Biochemist: The target is a beta-lactamase hydrolase domain-containing protein from Corallococcus, possibly just one domain of it.

Target sequence: MATERIKLGERWTVELSQPTRERVEALAAEGFRSLVNLRTSEEVGQALSPDEEGAVARQHGLQYLHMPVPPSNLGTEAARKFDEAVARLPAPTLVHCASGRRAGLLTLTQVARAEGLSGDDAVARAERLGIELNDQAKSILRQYADGEGRR

Starting minibinder: NSDEEIEKLKIELIELAKRNGFSKKEIKELLEFVIEDGETVRAIERYIRNLKEIAKEKRKRKRR

The two are predicted to dock like this:
């Protein structure tokens, strides 16, 4: 089945679009323990608000994190905040935004630090996984992975 | 050529938004998010799918 999901190890799955209500309801039965939503509450084009999504997720036994990241605020600070915010979430975790760009980048920044990847190795990992990164996103990933802003 | 496909998809997104009752202001904001979130064929197609889900969820809310 062609899927809009990319697995990064056993901990992470990046959803490349917003999940439907039905998909959120099914995540626990699929084995997920946590759901992370990076959309802002003000974004147009949301079928469920972040609060509504959270209510559905928690009703179905998931731990839910809403960490709003405007696309214009992507950077190493957002990566640092993501790292901190997700540190205690039980795995496996689904991460999404609107189209997957924010979710893919921030999850990769976490994976790069957790696995000790250089910036170049992290970018190569993204390419092999099919995670689309523009030049700005690659720069953010390299900067974060290569130690600037490390804990 | 991929620029032409991107523009065609943006037009499709606008028309879908109009059919689903988005105001001109809301459509402008949506396009600004598309631009900031990345202007790839796949990303715009995901936004199109997202709008279809909005219509579906609005119908569910009416039944509740």

How does the binder sit?

Structural biologist: Every structure and outcome here is a model's prediction, not a measurement. The binder presents its second and third helices to a site made mostly of loops. On helix 2, L30 rests on the target's V44, F33 and E36 meet its P71, and D37 reaches its S99, R101 and R102. On helix 3, R46 pairs with the target's E4, Y47 covers its A98 and S99, and I54 lies along its G45 to A47.

Biochemist: Is D37N with T40N favourable or unfavourable for binding?

Structural biologist: Strongly unfavourable, by prediction. D37 hydrogen-bonds to the target's S99 and R101 and forms a salt bridge with its R102, while T40 only grazes its E132. The mutant cannot be placed with any confidence. Losing a negative charge beside those arginines is a plausible cause, though the edits are not separated. We keep the starting design.

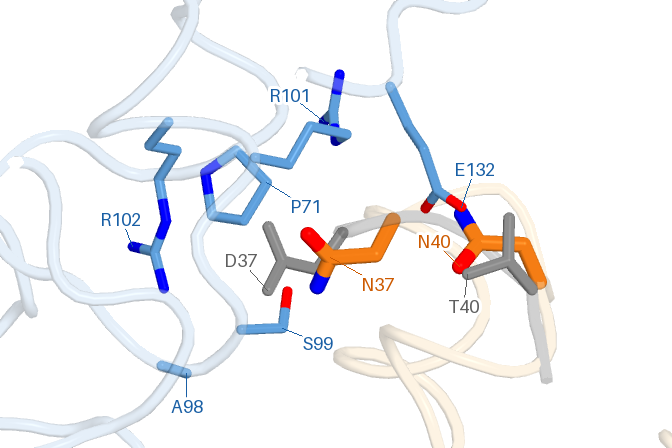
D37N and T40N, laid onto the earlier pose near the target's S99, R101, R102 and E132, with old side chains gray, new ones orange and target residues blue. These views use one predicted model apiece and draw its polar contacts as dashes; a bond that most other predictions lack is treated as absent in the text.

Biochemist: Should I prioritize R19N when choosing which binders to make?

Structural biologist: No particular reason; predicted binding is about the same. Neither side chain at this helix 1 position keeps in touch with the target, so we leave R19 in place.

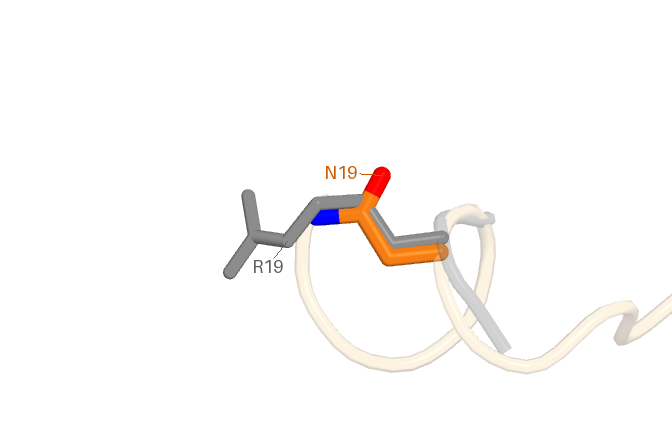
R19N, with no target residue near enough to draw.

Biochemist: Does K10Y weaken binding?

Structural biologist: No, it is predicted to strengthen it, and this mutant becomes the working design. Position 10, on helix 1, stays clear of the target with either residue. Elsewhere, the binder's E57 no longer sits close to the target's like-charged E22, but the contacts don't show how the tyrosine would cause that.

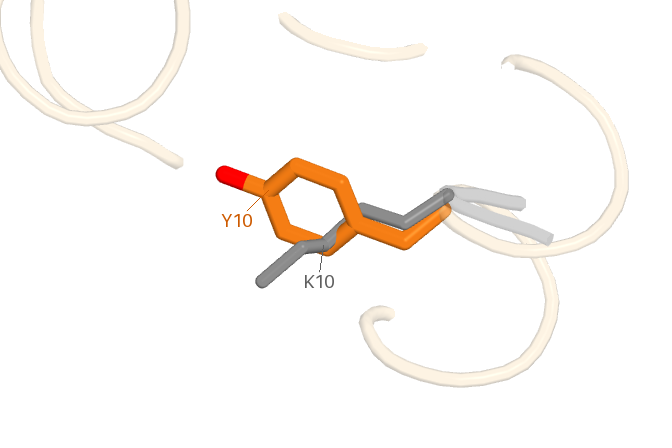
K10Y, with no target residue within drawing range.

Biochemist: Is E36L favourable or unfavourable?

Structural biologist: Unfavourable in the model. In the working design, E36 lies against the target's P71 and S72 and hydrogen-bonds to the serine. Leucine cannot make that bond and merely brushes the target's P71 and R101. This patch seems to prefer a polar partner, so the glutamate stays.

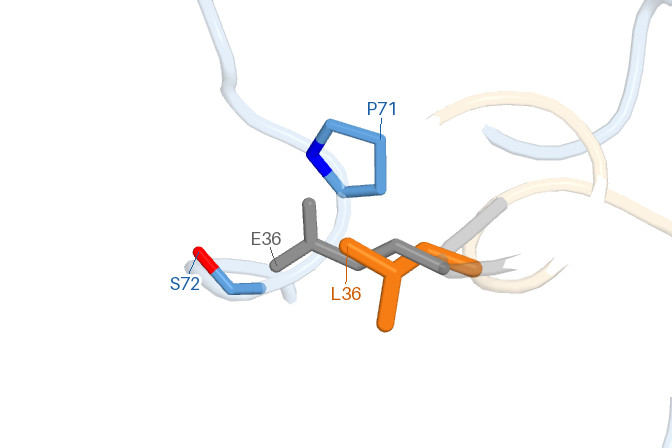
E36L beside the target's P71 and S72.

Biochemist: Should I prioritize L30W with R49L?

Structural biologist: No, deprioritize it; predicted binding falls sharply. Tryptophan extends position 30's contact from the target's V44 to its G45, and leucine gives up R49's faint contact with the target's E4. Meanwhile the binder's F22 leaves that valine, and its N50 loses a hydrogen bond to the target's Q18 backbone. The bulky ring may disturb the fit, but either edit could be responsible.

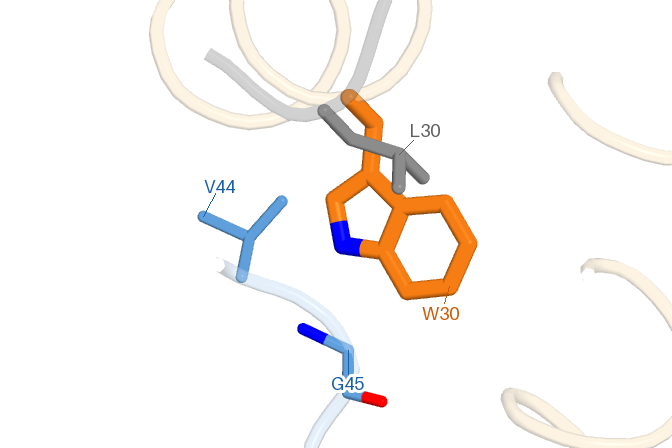
L30W against the target's V44 and G45.

Biochemist: Does combining E26L, E36I and R46T weaken binding?

Structural biologist: Yes, the predicted loss is large. L26 settles onto the target's V44, but I36 keeps P71 without the bond to S72. R46 bridges to the target's E4, lies along its L16 and S99, and hydrogen-bonds to the S99 backbone. Short, neutral threonine manages only packing against S17 and S99. New salt bridges farther along helix 3 don't compensate. I suspect the lost polar contacts, without being able to single out one edit.

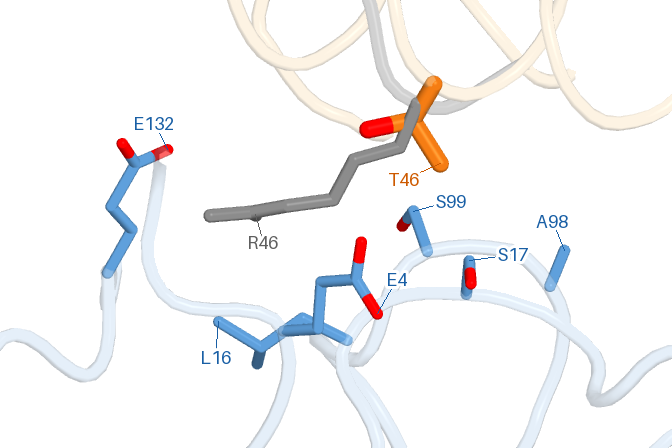
R46T among the target's E4, L16, S17 and S99.

Biochemist: Is V41P with I54V favourable or unfavourable?

Structural biologist: Favourable, the model says, and both edits enter the working design. V54 covers the target's G45, Q46 and A47 just as isoleucine does. Position 41 stays off the target, at the start of helix 3, where proline often fits well. The binder's T40 and R46 gain contacts with the target's E132, although E36 loses its bond to the target's S72. A small shift in seating may be the benefit, and it could come from either edit.

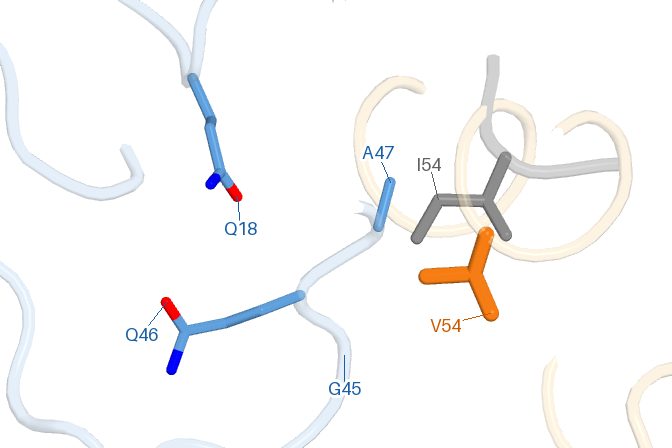
I54V alongside the target's G45, Q46 and A47.

Biochemist: Should I prioritize the mutant with F22L, E36F and N50D?

Structural biologist: No, binding is expected to fall. F36 spreads across the target's P71, L74, R101 and R102, but L22 barely reaches its V44, where F22 covers V44 and G45. N50 hydrogen-bonds to the backbone of the target's Q18 and A98; D50 loses those bonds, perhaps because aspartate lacks the amide's donor hydrogens. The blame can't be divided, but broader contact at position 36 doesn't rescue the combination.

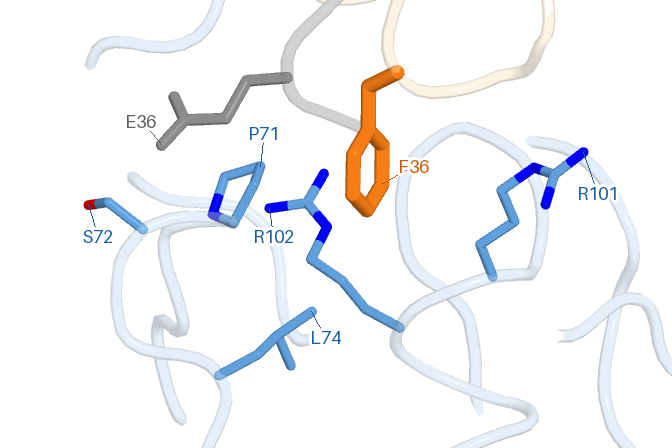
E36F near the target's P71, L74, R101 and R102.

Biochemist: Does Y47Q with R61F weaken binding?

Structural biologist: Yes, it is predicted to. Y47 rests on the target's A98 and S99, whereas glutamine only skims its R39 and A98. R61, though near the target's like-charged R21, bridges to its E52 and hydrogen-bonds to its A47 backbone. Phenylalanine trades those bonds for leaning against R21. Either loss could matter.

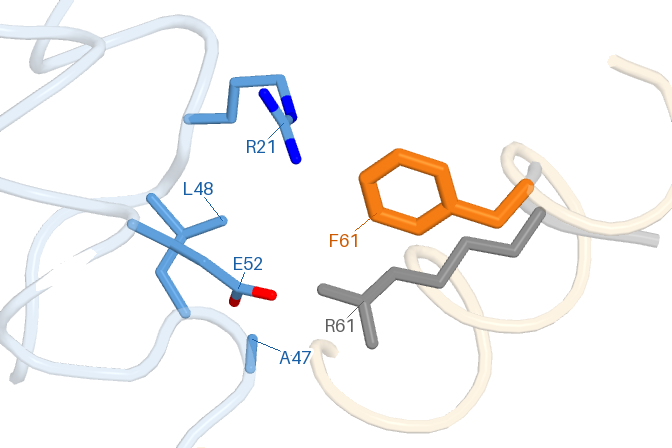
R61F near the target's R21, A47 and E52.

Biochemist: Is F33Q with R61D favourable or unfavourable?

Structural biologist: Predicted to be unfavourable. The F33 ring spans the target's E43, P71 and R102, while glutamine keeps only E43, albeit with a hydrogen bond. D61 disengages from the target, as might be expected of a short acid replacing the partner of its E52. Both mutants lacking R61 fare worse, though each carries another edit.

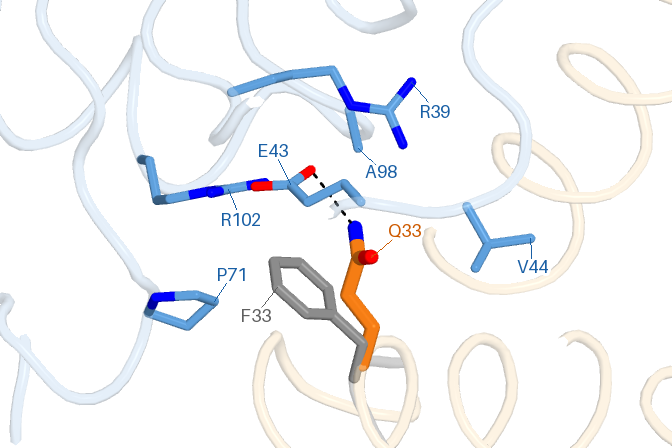
F33Q among the target's E43, P71 and R102.

Biochemist: Should I prioritize E32R, Y47H and K58R together?

Structural biologist: Yes, predicted binding rises, and this is now the working design. Positions 32 and 58 make no lasting contact before or after, and histidine touches the target's A98 and S99 more lightly than tyrosine. The contacts don't explain the gain, though they suggest that close packing at position 47 is dispensable.

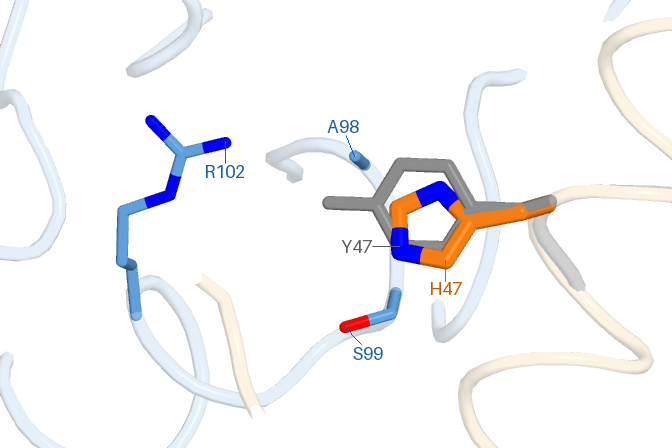
Y47H beside the target's A98 and S99.

Biochemist: On this background, does E36L weaken binding?

Structural biologist: Yes, by prediction it does here too. The working design has E36 bonded to the target's S72 again. Leucine keeps the contact with P71 but not that bond, and the binder's F33 slips away from the target's R102. The glutamate's charge may also suit the target's nearby arginines.

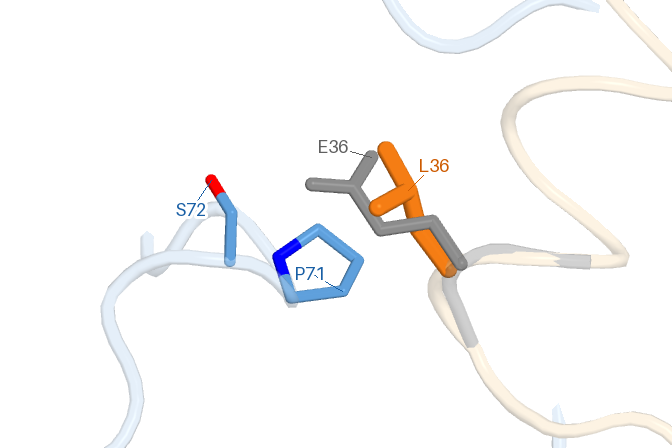
E36L next to the target's P71 and S72.

Biochemist: Is E36L favourable or unfavourable when paired with A43S?

Structural biologist: Unfavourable in the model. L36 again lacks the bond to the target's S72, and serine loses A43's light contacts with the target's S99, R101 and E132. The binder's T40 and R42 also stop packing against E132. Since E36L alone is predicted to weaken binding, this says little about the serine.

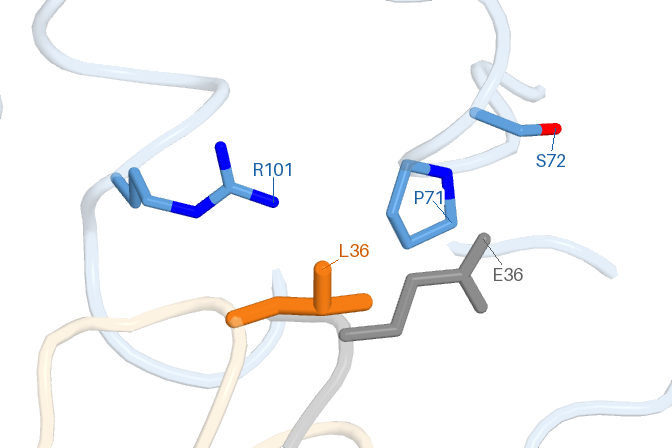
E36L with the target's P71, S72 and R101.

Biochemist: Should I prioritize L13V?

Structural biologist: No, deprioritize it; predicted binding drops. Neither residue at this helix 1 position engages the target, yet the binder's T40 loses its packing with the target's E132. Valine is smaller and less suited to helices, so it may unsettle the binder's own fold, but that is an inference.

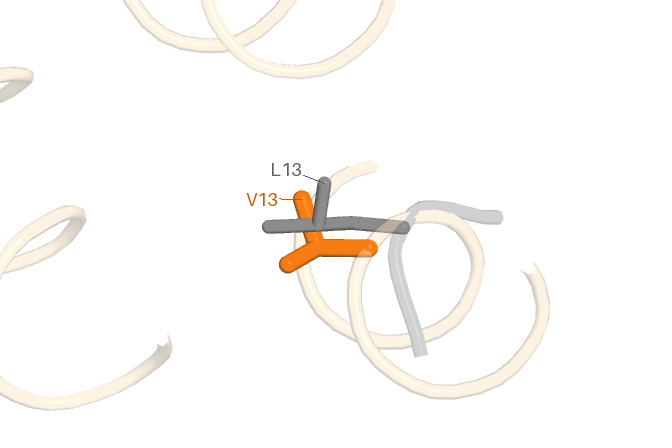
L13V, with no target residue close enough to show.

Biochemist: Does E57K weaken binding?

Structural biologist: Yes, according to the model. E57 bridges to the target's R21 and rests on its A47, despite lying near its acidic E22. Lysine keeps A47, adds a hydrogen bond to that backbone and pairs with the target's E52 instead. The R21 bridge may be worth more, especially as the binder's K60 and R61 already bring positive charge to this spot.

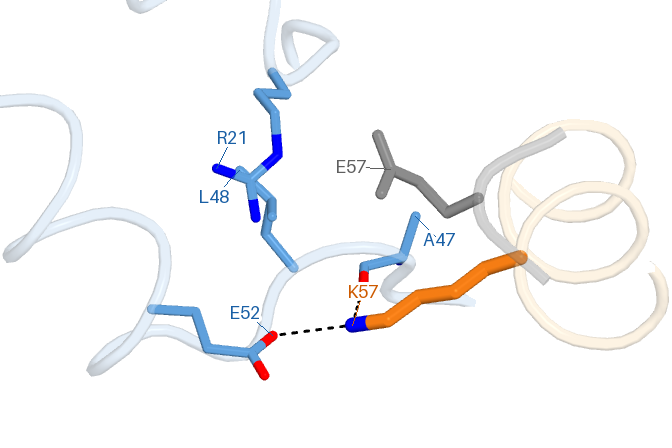
E57K among the target's R21, A47 and E52.

Biochemist: Is S2E favourable or unfavourable?

Structural biologist: Neither; it looks neutral in the prediction. Position 2, at the start of helix 1, stays away from the target either way. The binder's E57 is no longer close to the target's E22, to no evident benefit, so S2 stays.

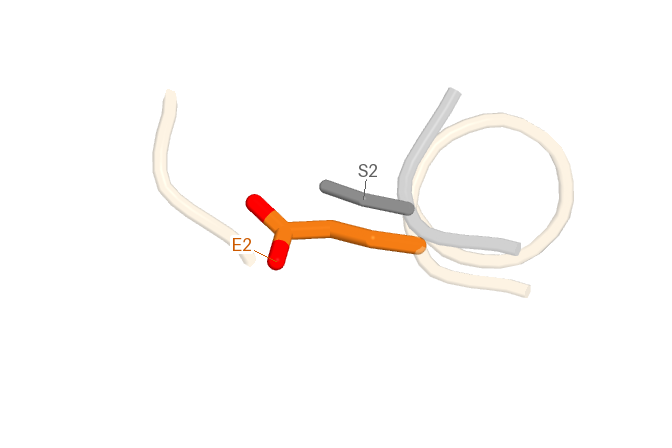
S2E, with no target residue near enough to appear.

Biochemist: Which design comes out best overall?

Structural biologist: The working design carrying K10Y, E32R, V41P, Y47H, I54V and K58R. It is predicted to bind far better than the start, with a confidently modelled interface.

Final sequence: NSDEEIEKLYIELIELAKRNGFSKKEIKELLRFVIEDGETPRAIERHIRNLKEVAKERRKRKRR

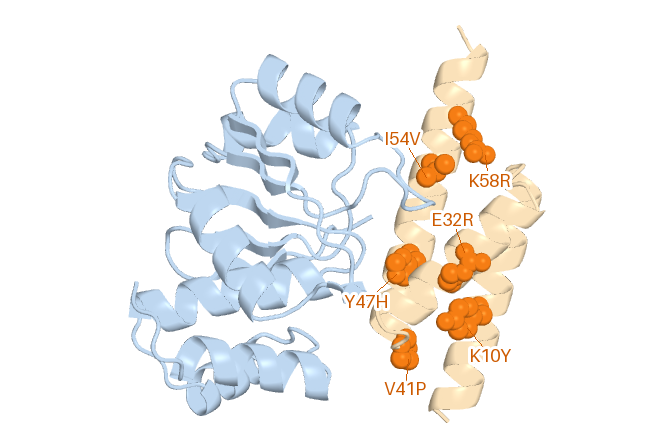
The whole final complex, with the target pale blue, the binder pale orange and side chains that differ from the start as orange spheres.

Biochemist: So what does this target want from a binder?

Structural biologist: The predictions favor acids facing its arginines: binder D37 at the target's R101 and R102, and E57 at its R21. They favor glutamate at binder position 36, beside the target's P71 and S72. They also favor keeping long basic side chains, R46 for the target's E4 and R61 for its E52, and the N50 amide for its backbone at Q18 and A98. Hydrophobic contact comes from binder F22 and L30 on the target's V44, F33 on its P71, and a modest V54 along its G45 to A47. Of these, only E36 and E57 are examined singly; the others rest on contacts and combined edits.

The predictions argue against hydrophobic residues at binder position 36, reversing the charge at 57 and shrinking L13 to valine, and less directly against tryptophan at 30. Extra contact alone is a poor guide, and positions away from the target deserve attention, since every predicted improvement includes an edit at one.